# Nanobody design against the bacterial toxin ParE3

Target, ParE3: MNKYSVLWTKTAEQDLGNIIDYIAQDSLERSLEILHTIRTSASALTSMPERGRIVPELKVHGISTYRELVISPWRMIYRTEGKYVMILTVIDGRRNLEDILLDRLLYSDK

Starting nanobody, numbered sequentially along the chain: EVQLVESGGGVVQPGGSLRLSCAASGFTFSDYYMSWVRQAPGKGPEWVSRINWNGNNKYYADSVKGRFTISRDNSKNTLYLQMNSLRPEDTALYYCARWFFSTGGADSSSQGTLVTVSS

Computed backbone of the complex, before any changes:
């Protein structure tokens, strides 16, 4: 049985907090339902980290090390390092993501 | 190492007030959401309140809404809980914790501070 440990970066934790707080301003109950959905999707990577597609915006630049799960409208970007799945960021998929991804994943210390 | 030290608990009559404090060290306090959790005798832990990193967003369990106020002072690395209009069912061990949305849990080993509300 292959088991991976799912770890969240500080950036991903902050992204998650911002998303949930935004929704909670209108509905605490809905924010908790969405949080549960995001957590459940991330935990599924413990057994099958390759289930997410390679991030298309990075793939066109020859970068295949980052994958994503879509929890509409958000995209959860991750990669596998050894026995760890690192959740790197959670971003709004309706935005122009190429610049954001380059800034957060390739040019950031994180 | 992460340390969280609670204070301000005690015995108070119904309708009374207490202010709890939580002194933090060993981590960058202003980077984290903070929470209060309480555990009544013979019961499991119950989330009480949550506050974001700069204090602009505060959230409360329905059971304490309107009576309790969470706050933080990042210059003093301190979290607070102002508890007003206390009721016997508020009797519990209160402890603070860092809040992580990714796990929904606290990662600290703190002693907590006991609040007893009785006539």
């Amino acid at each position: 049985m292959n088991k991976y440990s799912v770890l969240w970066t500080k950036t991903a934790e902050q992204d998650l907090g911002n998303i949930i707080d935004y929704i909670a301003q209108d509905s605490l109950e809905r924010s908790l339902e969405i949080l549960h959905t995001i957590r459940t999707s991330a935990s599924a990577l413990t057994s099958m980290p390759e289930r997410g597609r390679i991030v298309p915006e990075l793939k066109v630049h020859g970068i295949s090390t980052y994958r994503e799960l879509v929890i509409s409208p958000w995209r959860m970007i991750y990669r596998t390092e050894g026995k760890y799945v690192m959740i790197l960021t959670v971003i709004d998929g309706r935005r122009n993501l190429e610049d954001i991804l380059l800034d957060r994943l390739l040019y950031s210390d994180k | 190492e992460v340390q969280l030290v609670e204070s301000g608990g005690g015995v108070v009559q119904p309708g009374g007030s207490l202010r709890l404090s939580c002194a933090a060290s060993g981590f960058t306090f202003s980077d984290y959401y903070m929470s209060w959790v309480r555990q009544a005798p013979g019961k499991g832990p119950e989330w009480v309140s949550r506050i974001n990193w700069n204090g602009n967003n505060k959230y409360y369990a329905d059971s304490v809404k309107g009576r309790f106020t969470i706050s933080r002072d990042n210059s003093k690395n301190t979290l607070y809980l102002q508890m007003n209009s206390l009721r016997p069912e508020d009797t519990a061990l209160y402890y603070c914790a860092r809040w992580f949305f990714s796990t929904g849990g606290a990662d600290s080993s703190s002693q907590g501070t006991l609040v007893t509300v009785s006539s």

All structures and binding outcomes below were predicted by computation, and none was measured in an assay.

(1) T103W, in the binder's CDR3 loop, ranked worse than the starting design, which remained the reference. T103 had only grazed target R39, and with tryptophan the binder could not be placed reliably. The large ring may have crowded the edge of the site.

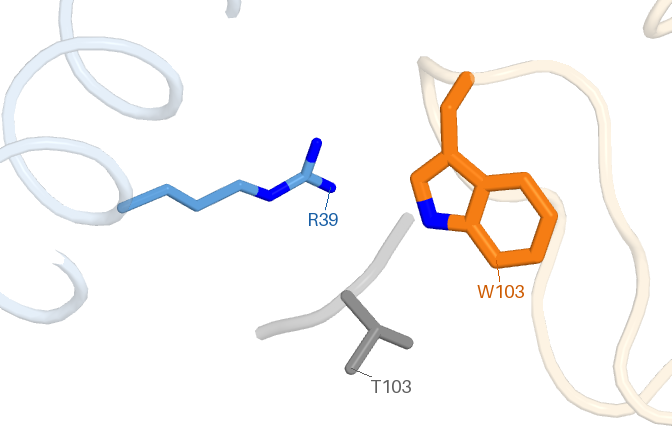
T103W near target R39, overlaid on the reference pose, with the old side chain gray, the new one orange and target residues blue. Here and below, any dashes link polar atoms that lie close in one sampled model; only those that persist from model to model count as bonds in the text.

(2) F101H/T103Q came out far behind in the prediction. Binder F101 had rested against target L16, G17, I20 and L35, a hydrophobic patch on the helices, while its backbone hydrogen-bonded to target E13. No dependable binding mode emerged for the candidate. Polar histidine plausibly suited that patch poorly, although its effect was not separated from that of glutamine.

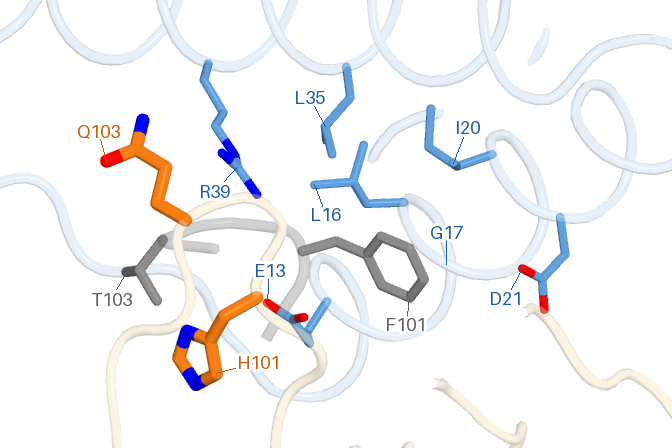
F101H/T103Q overlaid on the reference pose, with target E13, L16, I20, L35 and R39.

(3) With D31R, in CDR1, the modelled interaction became much weaker. Binder D31 had formed a salt bridge with target K10, whereas the arginine candidate had no well-defined placement. Reversing the charge probably turned an attraction into a repulsion.

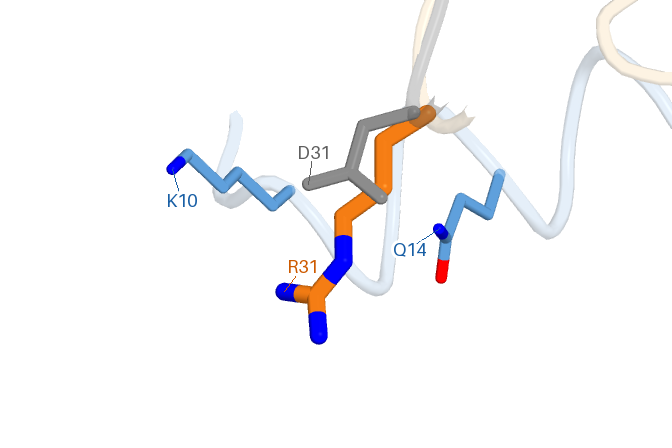
D31R beside target K10 and Q14.

(4) F100L/T103Q ranked better and became the reference. Binder L100 lay against target E13 as phenylalanine had, and Q103, like threonine, only brushed target R39. Binder S102 gained a backbone hydrogen bond to R39, while binder Y33 lost its bond to the backbone of target G17. CDR3 may have settled more favorably, but neither change could be credited alone.

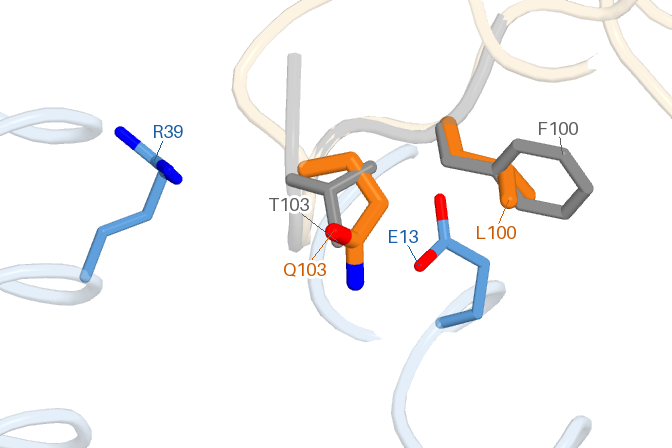
F100L/T103Q with target E13 and R39.

(5) Y33F/F101Y gave a poorer predicted binder. Binder position 33 lost its hydrogen bond and packing with target D21 and touched target G17 instead. Y101 kept the contacts of phenylalanine and added its own hydrogen bond to D21. Elsewhere, binder W53 reached target Q14, and binder Y59 left target A24. The new bond evidently brought no net benefit, and this candidate alone did not show which change was costly.

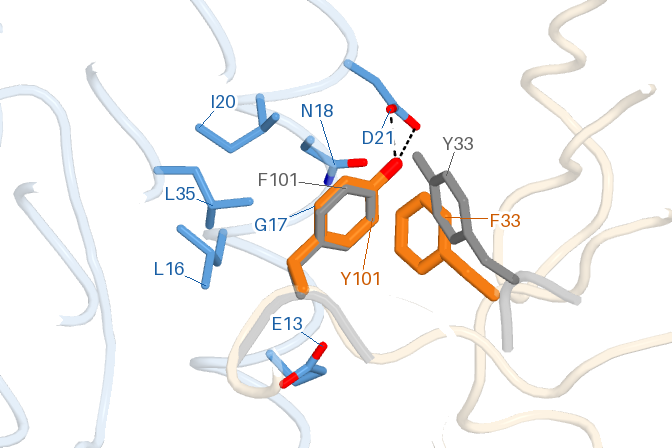
Y33F/F101Y among target L16, G17, I20, D21 and L35.

(6) Y33F alone improved the modelled interface greatly and was carried forward with F100L/T103Q. Without its hydroxyl, the ring no longer hydrogen-bonded to target D21, but it lay against both G17 and D21. The binder's CDR2 became more involved: N52 bonded to D21, Y59 bonded to the D21 backbone, and N57 met target Q25. Giving up the hydroxyl thus appeared to let a neighboring loop fit more closely. The comparison also implicated F101Y in the decline of candidate 5.

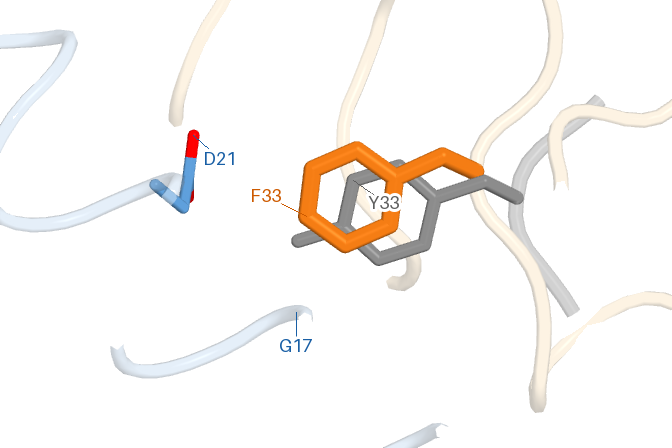
Y33F with target G17 and D21.

(7) D31L/G104Y ranked far worse than the new reference and yielded no trustworthy pose. Leucine could not keep the salt bridge from binder D31 to target K10. Tyrosine added bulk where binder G104 had lightly touched target L35 and R39, and may also have restricted the loop's shape. Either change could have been responsible.

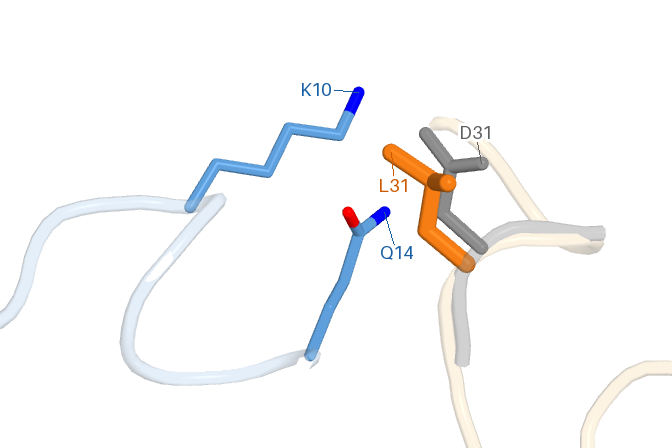
D31L overlaid on the reference pose, near target K10 and Q14.

(8) For D31N/F101V, predicted binding was much weaker, and the binder's position was uncertain. Asparagine kept roughly the shape of aspartate but lacked the charge that paired with target K10. Valine was still hydrophobic but had less reach toward target I20 and L35. How the cost divided between them was unknown.

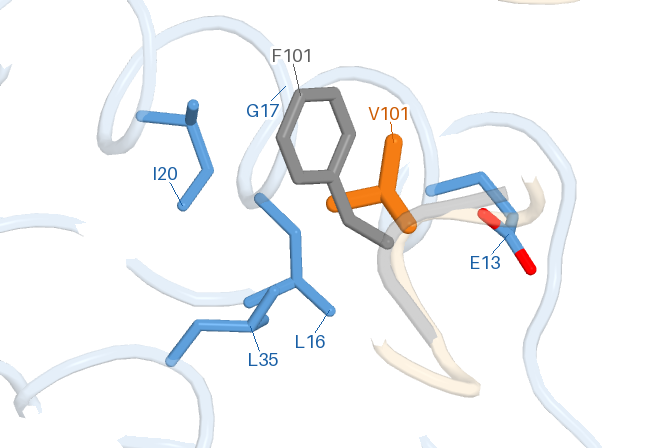
F101V facing target E13, L16, G17, I20 and L35.

(9) The modelled interface deteriorated sharply with Y59K/S102T. Binder Y59 had hydrogen-bonded to target D21 and lain across D21 and A24. Binder S102 had sat against target W8, bonding to target E13 through its side chain and to E13 and R39 through its backbone. No reliable arrangement replaced these contacts. Lysine lacked the flat ring, and threonine's extra methyl may have crowded a tight site.

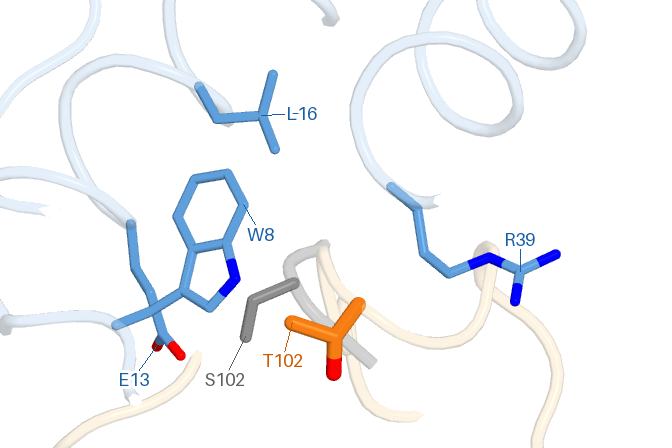
S102T with target W8, E13, L16 and R39.

(10) Y59H/S102W fell far behind the reference in the prediction, without a settled binding mode. Histidine kept a ring but probably could not reach target D21 as tyrosine had. Tryptophan removed the serine hydroxyl that bonded to target E13 and needed much more room beside target W8.

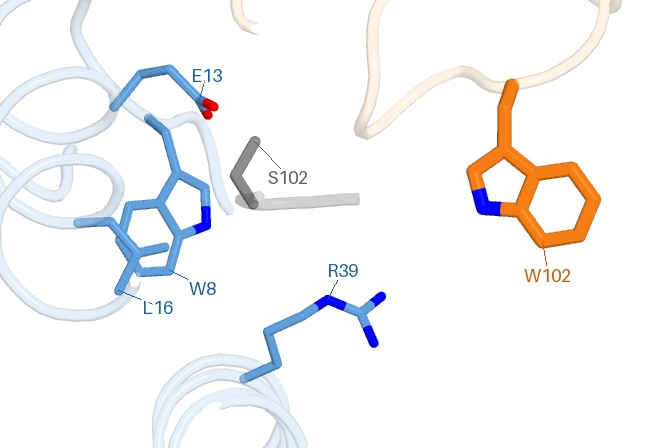
S102W overlaid on the reference pose, among target W8, E13, L16 and R39.

(11) Q103Y produced a far poorer predicted binder, which could not be positioned with confidence. The glutamine's marginal contact with target R39 did not explain so large a drop. Together with T103W, the result suggested that large aromatic side chains fitted badly at this point in CDR3.

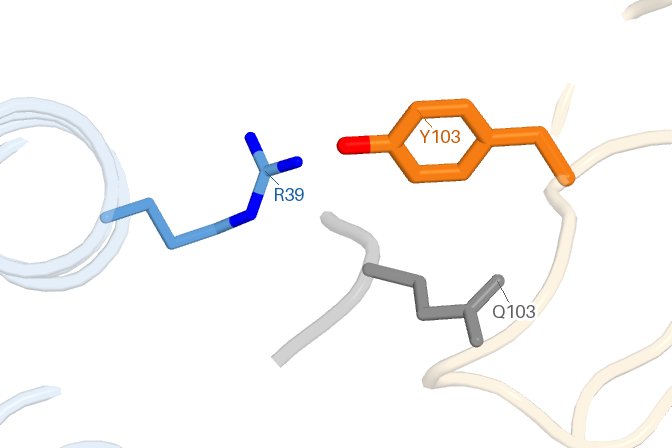
Q103Y overlaid on the reference pose, beside target R39.

(12) Y59R/S102N ranked far worse. Arginine might in principle have paired with target D21, but no convincing pose supported this. Asparagine, though polar, was larger than serine and may have disturbed the bonds to target E13 and R39. Because binder positions 59 and 102 had changed together each time, their separate importance remained unresolved.

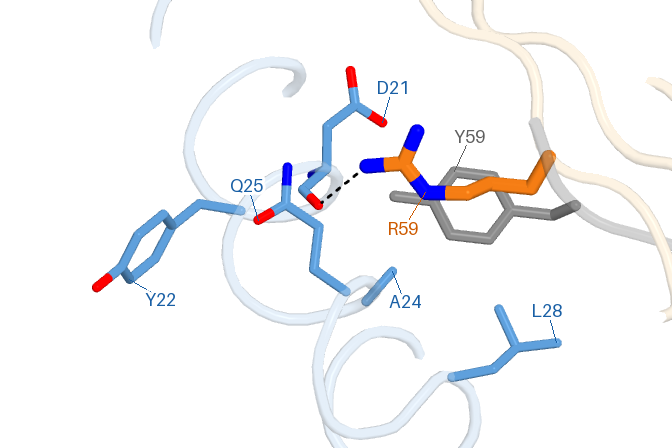
Y59R with target D21, Y22, A24, Q25 and L28.

(13) N52G, in CDR2, made the modelled interaction far weaker. Binder N52 had hydrogen-bonded to target D21, whereas glycine made no persistent contact, and binder N57 also lost its packing against target Q25. The asparagine probably both engaged D21 and helped hold its loop in place.

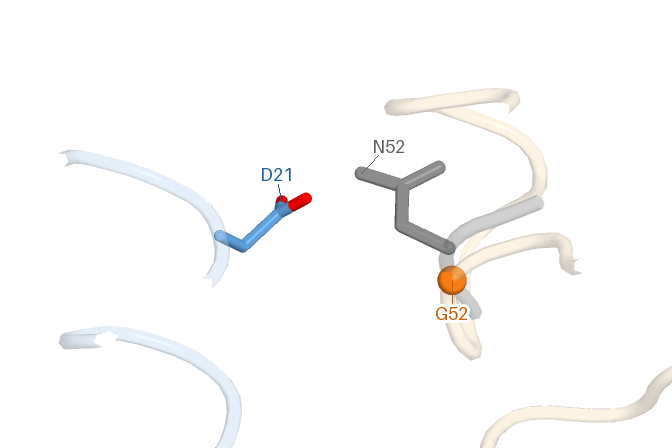
N52G near target D21.

(14) F33Y/F101A ranked about level with the reference, which was retained. The restored binder Y33 hydrogen-bonded to target D21 and the G17 backbone. A101 kept the backbone bond to target E13 and touched L16 and L35, but no longer G17 or I20. Binder W99 now met target I20 and L35, while binder N57 lost its D21 bond and Q25 contact, and Y59 its bond to the D21 backbone. W99 may have substituted for the missing ring, so phenylalanine at 101 was dispensable in this combination.

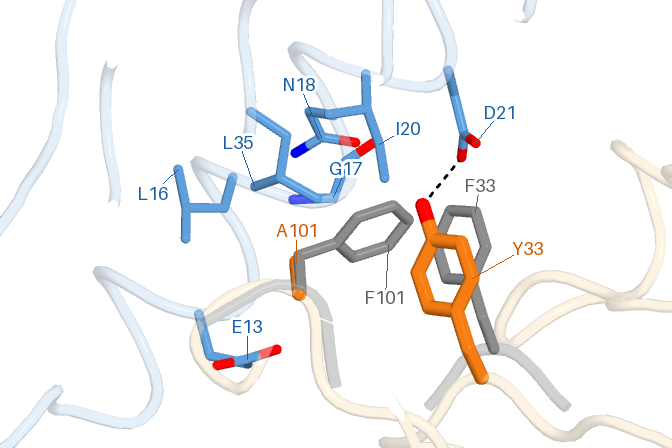
F33Y/F101A with target E13, L16, G17, I20, D21 and L35.

(15) With L100H, the candidate came out far behind in the prediction and had no clear placement. Both leucine and phenylalanine at this binder position had rested against target E13. Histidine's polarity may have been unfavorable, although that contact alone did not account for the size of the loss.

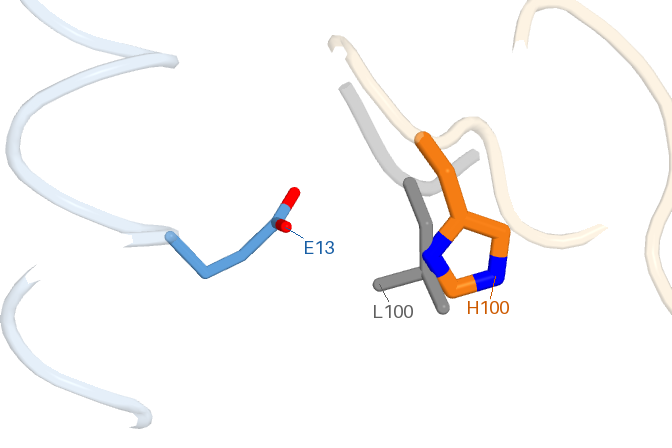
L100H overlaid on the reference pose, next to target E13.

(16) L100Y/F101Y caused the modelled interface to deteriorate greatly. Both tyrosines kept their predecessors' contacts, and Y101 also touched and hydrogen-bonded to target D21. Binder R50 gained a salt bridge with D21, and binder D31 and F33 reached target Q14. However, D21 lost its packing with F33 and its hydrogen bonds with binder N52 and N57. Consistent with candidate 5, a hydroxyl at 101 may have competed with better partners for D21, though L100Y could also have contributed.

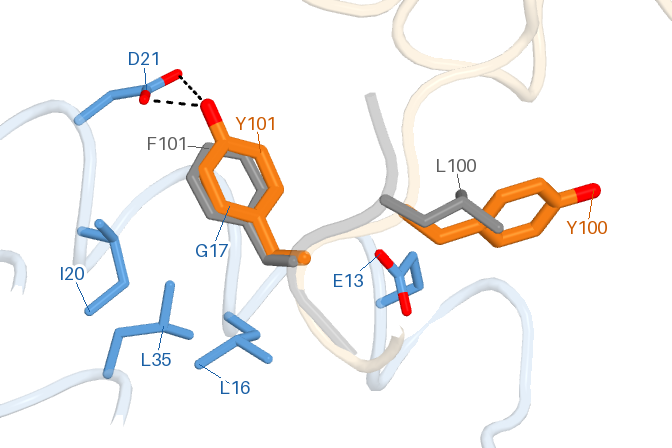
L100Y/F101Y among target E13, L16, G17, I20, D21 and L35.

(17) F101W was a much poorer predicted binder. The fit of phenylalanine against target L16, G17, I20 and L35 gave way to an ill-defined pose. Since tryptophan is also aromatic and largely hydrophobic, its greater size was the likely difficulty.

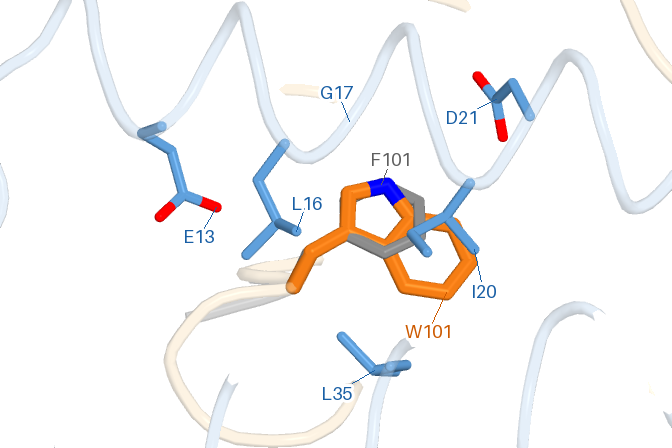
F101W facing target E13, L16, G17, I20, D21 and L35.

The best design overall was candidate 6, carrying Y33F/F100L/T103Q. It ranked far better than the start, and its interface was predicted with moderate confidence.

Final sequence: EVQLVESGGGVVQPGGSLRLSCAASGFTFSDYFMSWVRQAPGKGPEWVSRINWNGNNKYYADSVKGRFTISRDNSKNTLYLQMNSLRPEDTALYYCARWLFSQGGADSSSQGTLVTVSS

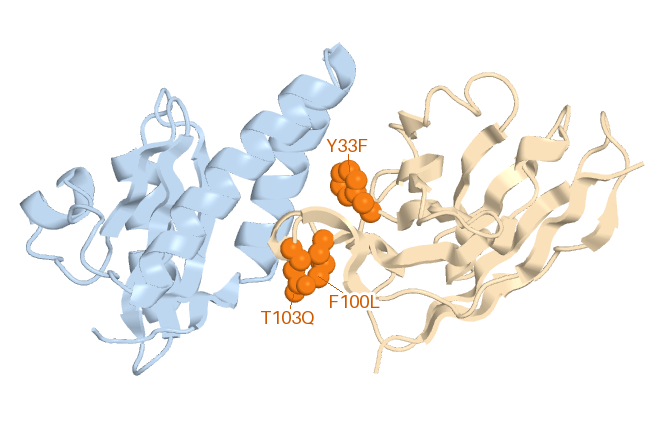
The final complex, with the target pale blue, the binder pale orange and side chains that differ from the start as orange spheres.

The predictions favored a binder that matched the target's charged residues with polar partners and covered its hydrophobic patch. In CDR1, this meant an acidic residue at 31 opposite target K10, and phenylalanine at 33 over target G17 and D21. In CDR2, N52, N57 and Y59 supplied hydrogen bonds to D21, while W53 lay against target G17 and N18, and framework W47 against target L28. In CDR3, the favored combination was nonpolar leucine at 100, phenylalanine at 101 on target L16, I20 and L35, and a small serine at 102 between target W8, E13 and R39. The preferences at binder 59 and 102 rested on paired changes, and alanine at 101 was tolerated alongside Y33, with W99 covering the patch.

On the binder, the predictions disfavored a positive charge at 31, loss of the side chain at 52, histidine at 100, tyrosine or tryptophan at 101, and large aromatics at 103. They also favored keeping the CDR2 hydrogen bonds to target D21 over offering it a new partner from CDR3.